# Minibinder mutations against a DUF4390 protein

The target is a bacterial DUF4390 domain-containing protein.

Target sequence: MGFTMRACKKPRWLAVLLLGGVLSGLAAQADFKVTRISPRVADGELVLSGTLELGLTSKVEEALSKGIPIDVIIDVSLYRKRPLIWDRLMQSWVMRRGISYHALSRQYLVAGHRPDAVESFTSLQAALAGMGTLEELKLPLNELPYGEDTYYVSVRASLDVEALPAPLRPVAYTSLAWHLNSGWTEWYVQH

Starting binder sequence: SEEKARLMQELEELLDELLRVLKRLIKRAKRRGDEKAYRKAMSYKGEIAEFLSQVPKGGGAYANMPEEEIERIMRKVRELLKRFRKDE

Folding the sequences together gives this model.
Amino acid sequence: MGFTMRACKKPRWLAVLLLGGVLSGLAAQADFKVTRISPRVADGELVLSGTLELGLTSKVEEALSKGIPIDVIIDVSLYRKRPLIWDRLMQSWVMRRGISYHALSRQYLVAGHRPDAVESFTSLQAALAGMGTLEELKLPLNELPYGEDTYYVSVRASLDVEALPAPLRPVAYTSLAWHLNSGWTEWYVQH
Amino acid sequence: SEEKARLMQELEELLDELLRVLKRLIKRAKRRGDEKAYRKAMSYKGEIAEFLSQVPKGGGAYANMPEEEIERIMRKVRELLKRFRKDE
């Protein structure tokens, strides 16, 4: 009487997936990630709540500690799904958030897209968490969504290399440490 | 360019109208139990899919299309709209 353990024909598949996942995780450990976005429509506006993980590399942290301000661009695009054809881009928004370190006060200052919205933090980790939080961010809509159609937002967070001081830009363009980009993620709009 | 953006907007509106007409044709054929009309509407659906398979898929956005290509696609969509509306 033989016990036959059926070997899954996908052990190489699992090994490839695990290896790829480990390498991706190591490469993205100090990087940007859009972890949760809850888009909804209210009062003619797209309202976003959610979280961006804004992990900085040691090079970027060093620059920040020397008083170099760091800007993050948040790109948001609203799409409508259509049968047979490509998703229609309905509207795009670009927001900017900045972080700077002020050595005299030992504070991290986080600025939003509005001139009056500045928050201070005593730690970098708290400042990055605050900068990465979207609390009912309201984006005006040019067209109201059709109730029958499926909509999603595509969101990306990236470090703005163009906002860096000119002497630093050539190094930043060619250095992986300065290419912090979440990639695009899609989040469906709730009715 | 501003002109290219305007042409692309017009194309998007034409494509939306084309799909609305097709949806009405399918819905009407189903309501009436009209099998011949239904198969014809499915043939139209196939024509749209075939035509659009020829459009470059780069970048997910079609922002890199030259104006001449946008205008070519618009002419084809208008031709299809004429044919679909004859059956409406």
């Amino acid at each position: 009487m033989g016990f036959t353990m059926r070997a899954c024909k996908k052990p190489r598949w699992l090994a490839v997936l695990l290896l790829g996942g480990v390498l991706s995780g190591l490469a993205a450990q100090a990087d940007f990630k859009v972890t949760r976005i809850s888009p909804r429509v209210a009062d003619g506006e797209l309202v976003l709540s959610g979280t961006l993980e804004l992990g900085l590399t040691s090079k970027v942290e060093e620059a920040l500690s020397k008083g170099i301000p760091i800007d993050v661009i948040i790109d948001v695009s609203l799409y409508r799904k259509r049968p047979l054809i490509w998703d229609r881009l309905m509207q795009s928004w670009v927001m900017r958030r900045g972080i700077s370190y002020h050595a005299l006060s030992r504070q991290y200052l986080v600025a939003g897209h509005r001139p009056d919205a500045v928050e201070s933090f005593t730690s970098l980790q708290a400042a990055l968490a605050g900068m990465g939080t979207l609390e009912e961010l309201k984006l005006p809509l040019n067209e109201l969504p059709y109730g029958e159609d499926t909509y999603y937002v595509s969101v990306r967070a990236s470090l703005d290399v163009e906002a860096l001081p000119a002497p630093l830009r050539p190094v930043a363009y060619t250095s992986l440490a300065w290419h912090l980009n979440s990639g695009w993620t899609e989040w469906y709009v709730q009715h | 360019s501003e002109e290219k953006a305007r042409l692309m907007q017009e194309l998007e509106e034409l494509l939306d109208e084309l799909l609305r007409v097709l949806k009405r044709l399918i819905k009407r054929a189903k309501r009436r139990g009209d099998e011949k009309a239904y198969r014809k509407a499915m043939s139209y659906k196939g024509e749209i899919a075939e035509f659009l398979s020829q459009v470059p898929k780069g970048g997910g956005a079609y922002a890199n299309m030259p104006e001449e290509e946008i205008e070519r696609i618009m002419r084809k969509v208008r031709e299809l709209l004429k044919r679909f509306r004859k059956d409406e």

All structures and effects on binding here are computed predictions, not measurements.

## Leucine 19 to methionine

The binding call for leucine 19 to methionine is little predicted change from the starting design. In the binder's first helix, Leu19 rests against target Arg82, Pro83 and Ile85. Methionine keeps only the Ile85 contact, at no apparent cost. The starting design remains the current lead.

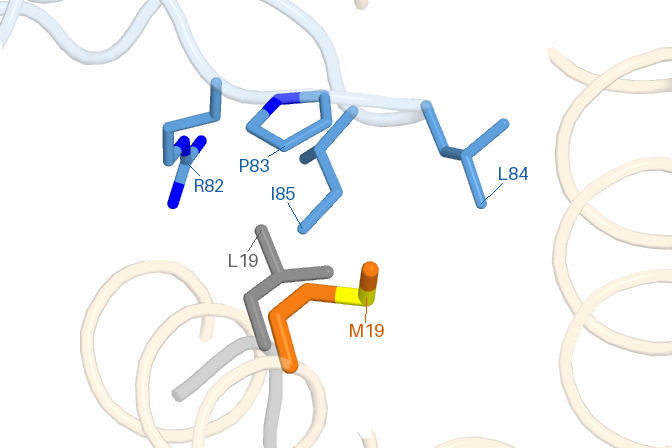
Leucine 19 (gray) to methionine (orange), with target Arg82, Pro83, Leu84 and Ile85 in blue. Throughout, dashed lines are the polar contacts of just the one model drawn; a bond that most other predictions lack is treated as absent in the text.

## Glutamate 12 to asparagine

Modelling places glutamate 12 to asparagine below the current lead. From the first helix, binder Glu12 forms a salt bridge with target Arg82, hydrogen-bonds to Trp86 and lies against Arg88. Asparagine cannot be placed reliably. Being shorter and neutral, it probably gives up both reach and charge pairing.

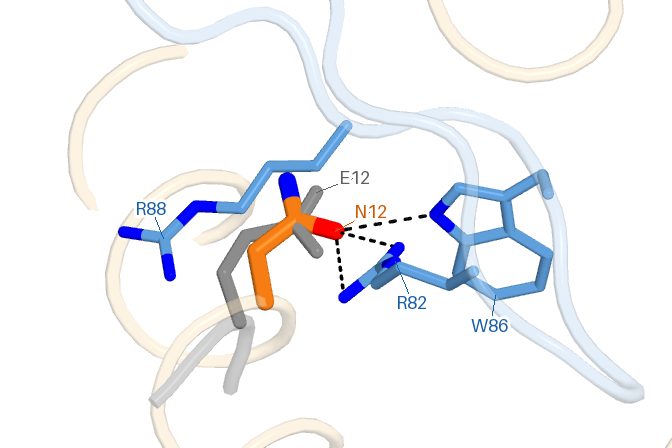
Glutamate 12 to asparagine, with target Arg82, Trp86 and Arg88.

## Valine 55 to isoleucine

With valine 55 changed to isoleucine, the binder is predicted to fall far behind the current lead. Val55, in a binder loop, only grazes target Trp86, and the candidate has no dependable pose. These contacts do not explain so large a loss.

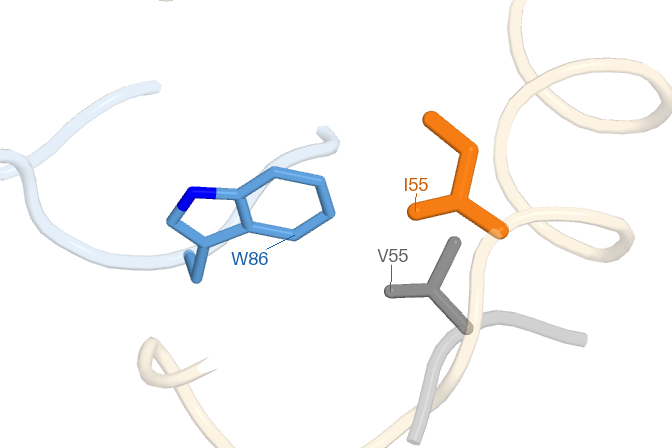
Valine 55 to isoleucine, with target Trp86.

## Leucine 19 to tryptophan

Leucine 19 to tryptophan reads as a large loss in predicted affinity. Binder Leu19 fits against target Arg82, Pro83 and Ile85, whereas tryptophan's placement is uncertain. Since flexible methionine is tolerated, the rigid indole may be too bulky here.

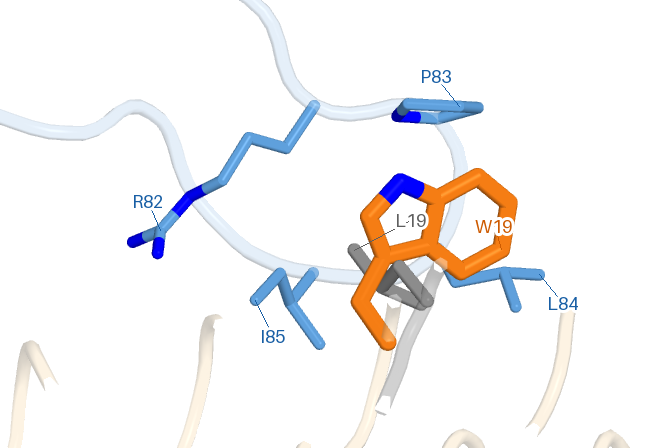
Leucine 19 to tryptophan, with target Arg82, Pro83, Leu84 and Ile85.

## Glutamate 12 to leucine

For glutamate 12 to leucine, computed binding worsens sharply. No trustworthy pose emerges, and leucine can supply neither the salt bridge to target Arg82 nor the side-chain hydrogen bond to Trp86. Hydrophobic bulk appears a poor substitute for the carboxylate.

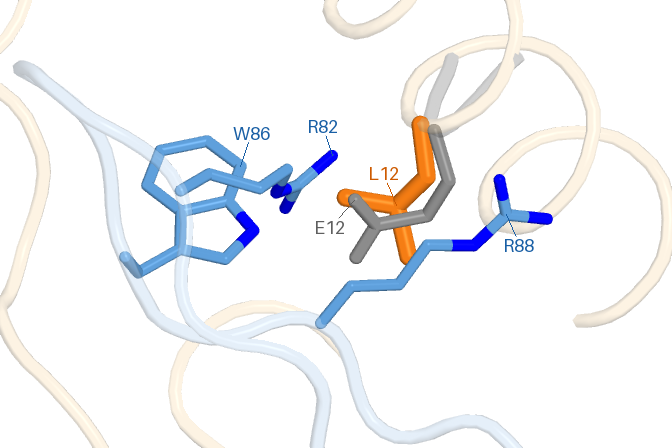
Glutamate 12 to leucine, laid onto the earlier design's pose, with target Arg82, Trp86 and Arg88.

## Aspartate 16 to alanine

The call for aspartate 16 to alanine is much weaker predicted binding than the current lead. Binder Asp16, in the first helix, forms salt bridges with target Arg80, Arg82 and Arg88. Alanine leaves the pose uncertain, plausibly because this arginine cluster loses its central countercharge.

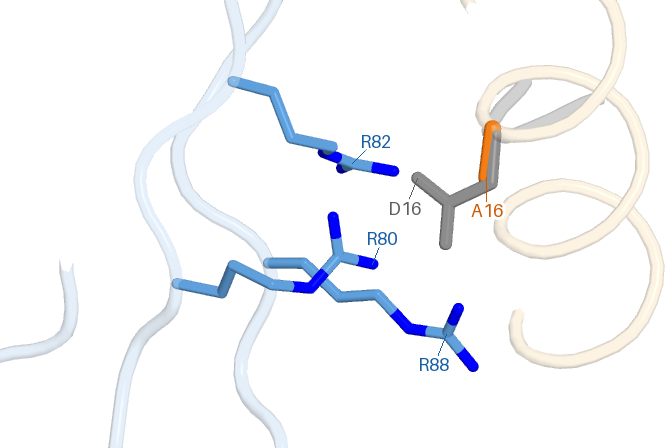
Aspartate 16 to alanine, laid onto the earlier design's pose, with target Arg80, Arg82 and Arg88.

## Glutamate 13 to aspartate

The prediction puts glutamate 13 to aspartate above the current lead. Glu13, in the binder's first helix, only brushes target Arg88, while Asp13 forms a salt bridge with it. The charge is the same, so the shorter side chain probably positions its carboxylate better. Asp13 is carried forward.

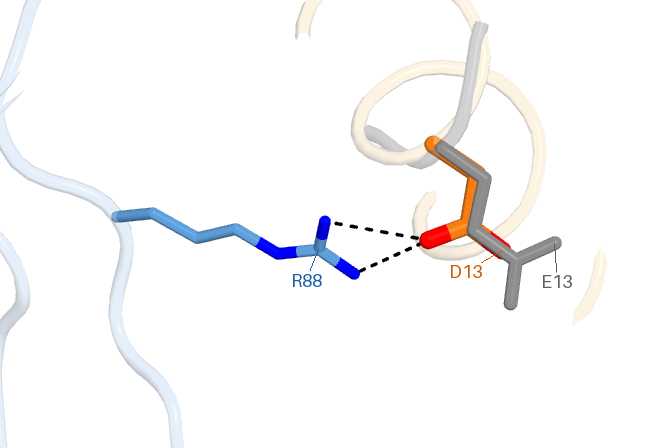
Glutamate 13 to aspartate beside target Arg88, with the old binder laid onto the new pose.

## Tyrosine 62 to proline

With tyrosine 62 changed to proline, the binder is expected to outperform the current lead. Both residues sit against target Trp86 from a binder loop, so the contacts alone do not explain the gain. Proline's restricted backbone may steady the loop. Pro62 joins Asp13 in the current lead.

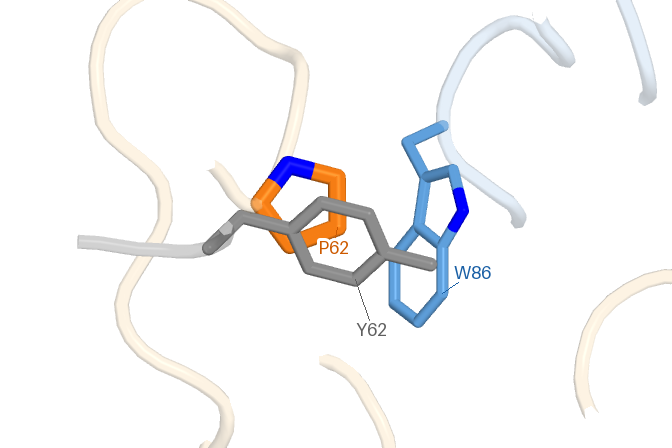
Tyrosine 62 to proline beside target Trp86, with the old binder laid onto the new pose.

## Aspartate 16 to tyrosine

Aspartate 16 to tyrosine comes out as a steep drop in modelled affinity. The salt bridges to target Arg80, Arg82 and Arg88 give way to an unresolved arrangement. Aromatic rings can stack on arginine, but that seems no replacement for a compact negative charge here.

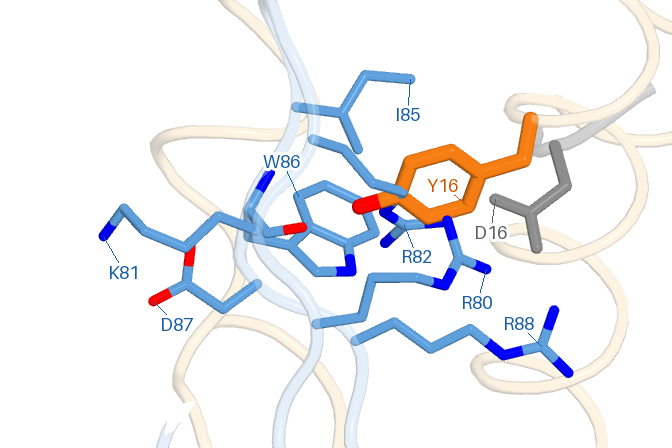
Aspartate 16 to tyrosine, laid onto the earlier design's pose, with target residues including Arg80, Arg82 and Arg88.

## Lysine 57 to valine

For lysine 57 to valine, predicted binding roughly holds. Binder loop residue Lys57 has no consistent target contact, while valine meets target Trp86. Binder Leu52 also regains a Trp86 contact seen in the starting design, and binder Gly60 makes a backbone-to-backbone hydrogen bond with target Asp87. The added contacts bring no clear advantage, and Lys57 stays.

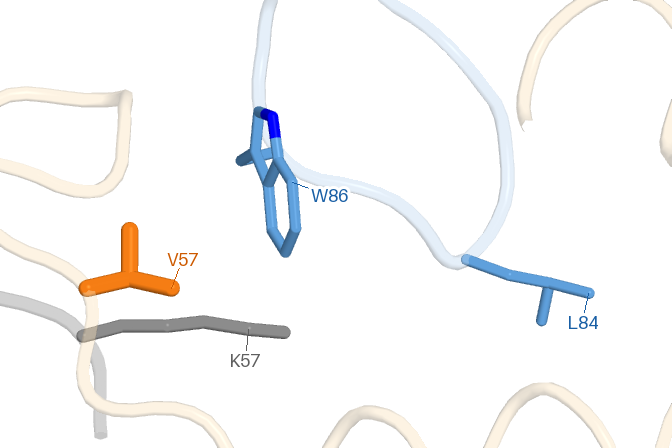
Lysine 57 to valine, with target Leu84 and Trp86.

## Aspartate 16 to lysine

The computed call for aspartate 16 to lysine is greatly weakened binding. The candidate lacks a reliable pose. Where aspartate pairs with target Arg80, Arg82 and Arg88, lysine would likely be repelled. Alanine and tyrosine also fare badly, so loss of the acid is the simplest shared explanation.

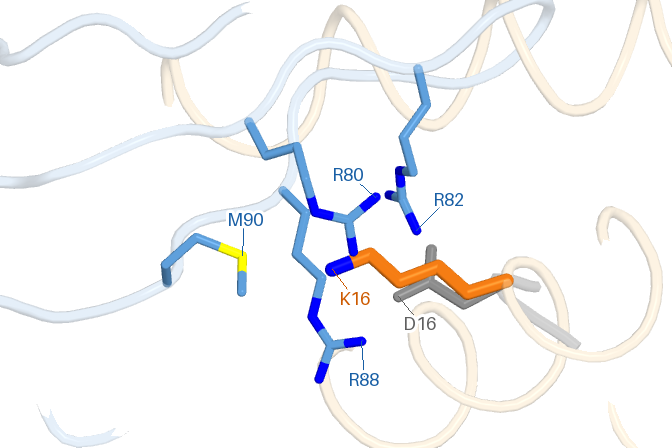
Aspartate 16 to lysine, laid onto the earlier design's pose, with target Arg80, Arg82, Arg88 and Met90.

## Glutamate 12 to isoleucine

Modelling ranks glutamate 12 to isoleucine far below the current lead. In that lead, binder Glu12 pairs with target Arg82, hydrogen-bonds to Trp86, and nestles against Trp86 and Arg88, with a backbone hydrogen bond to the latter. Isoleucine has no settled placement. As with asparagine and leucine, the missing carboxylate is the likely cause.

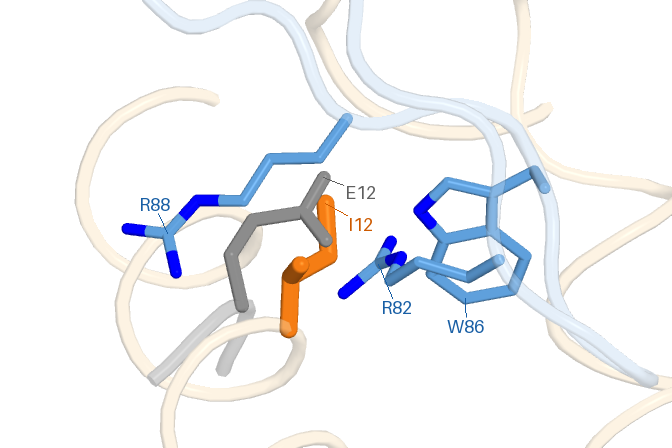
Glutamate 12 to isoleucine, laid onto the earlier design's pose, with target Arg82, Trp86 and Arg88.

## Proline 62 to serine

With proline 62 changed to serine, the binder about matches the current lead in the prediction. Binder Pro62 touches target Trp86, while serine makes no lasting contact. Neither that packing nor proline's rigidity seems essential, so the earlier gain may owe more to removing tyrosine. Pro62 is retained.

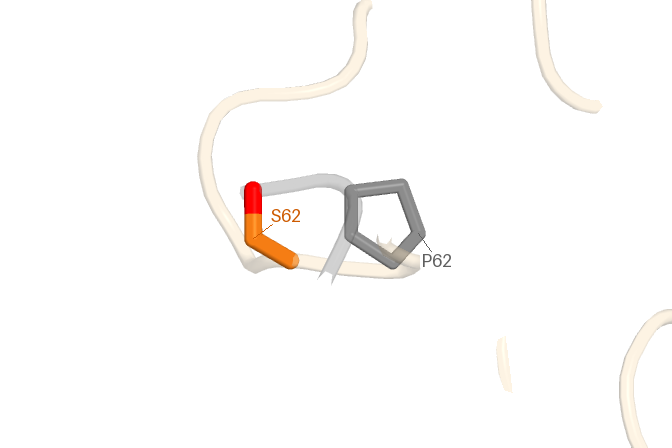
Proline 62 to serine, with the old binder laid onto the new pose and no target residue near enough to draw.

## Aspartate 13 to lysine

Aspartate 13 to lysine reads as a major loss in expected affinity. The salt bridge to target Arg88 disappears, and lysine only skims that residue. Placing like charges together probably adds repulsion.

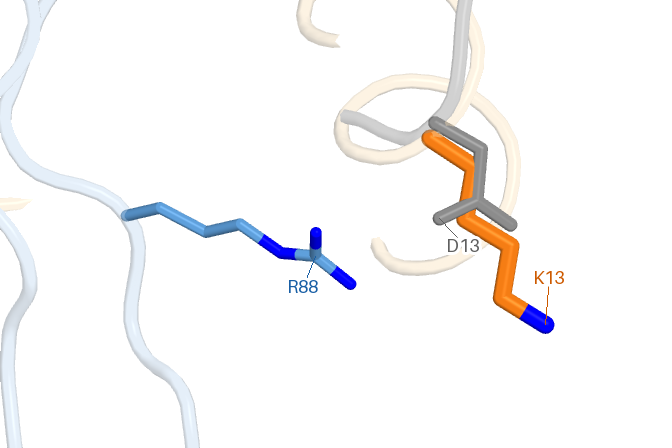
Aspartate 13 to lysine, with target Arg88.

## Aspartate 13 to alanine

For aspartate 13 to alanine, modelled binding worsens. Alanine hardly reaches target Arg88, and a new contact between binder Ala61 and target Trp86 apparently cannot offset the lost salt bridge. The loss is smaller than with lysine, consistent with removing a favorable charge costing less than reversing it.

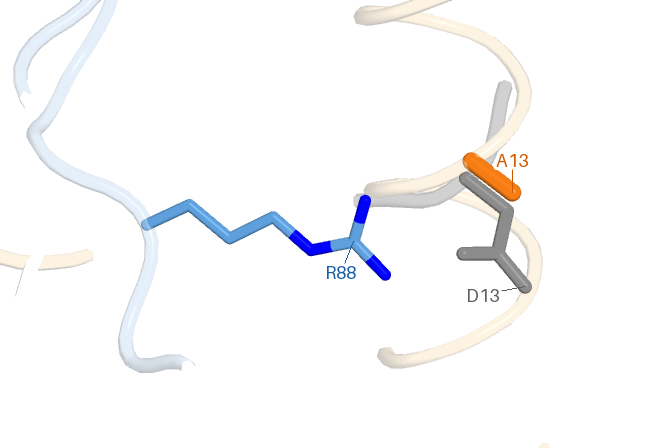
Aspartate 13 to alanine, with target Arg88.

## Leucine 52 to phenylalanine

The call for leucine 52 to phenylalanine is improved predicted binding over the current lead. In that lead's second helix, Leu52 contacts only target Ile85, whereas phenylalanine spans Ile85 and Trp86. Binder Gly59 also gains backbone hydrogen bonding with target Asp87, and binder Ala61 settles against Trp86. The larger ring may fill this hydrophobic site better and help seat the neighboring loop. Phe52 is kept.

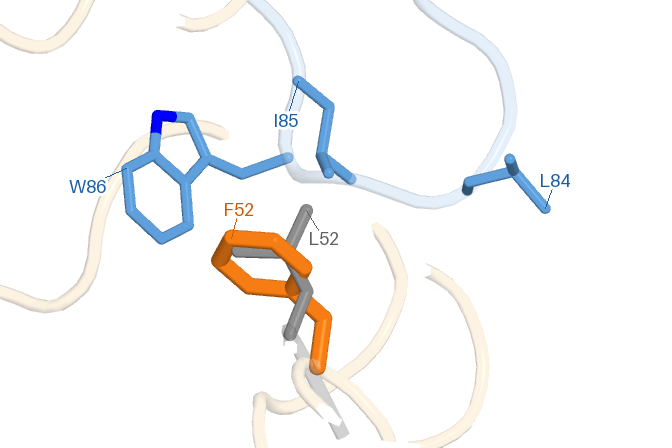
Leucine 52 to phenylalanine, with target Leu84, Ile85 and Trp86.

## Final design

The best candidate combines glutamate 13 to aspartate, tyrosine 62 to proline and leucine 52 to phenylalanine. Its predicted binding is far better than the starting design's, and its interface is modelled with confidence.

Final binder sequence: SEEKARLMQELEDLLDELLRVLKRLIKRAKRRGDEKAYRKAMSYKGEIAEFFSQVPKGGGAPANMPEEEIERIMRKVRELLKRFRKDE

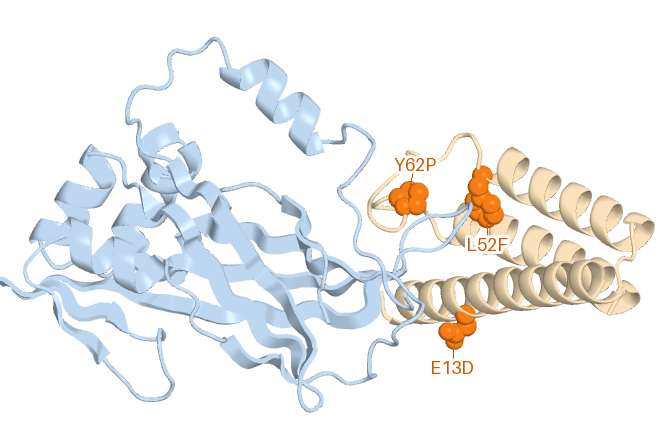
The final complex, with the target in pale blue, the binder in pale orange and side chains that differ from the start as orange spheres.

## What this target wants from a binder

The predictions favor an acidic first helix facing target Arg80, Arg82 and Arg88, with glutamate at binder position 12 and aspartate at 13 and 16.

They also favor hydrophobic cover for the target loop from Pro83 to Trp86. Phenylalanine suits binder position 52, and leucine or methionine suits 19. Binder Met8, Leu11, Leu15, Lys45, Ile48 and Ala61 add packing, though alternatives there are untested. In the binder loop, the preference is for valine at 55 and proline or serine at 62, while the Gly59 backbone meets target Asp87.

The changes to avoid, on these predictions, are neutral residues at binder positions 12, 13 and 16, lysine at 13 or 16, tryptophan at 19 and isoleucine at 55.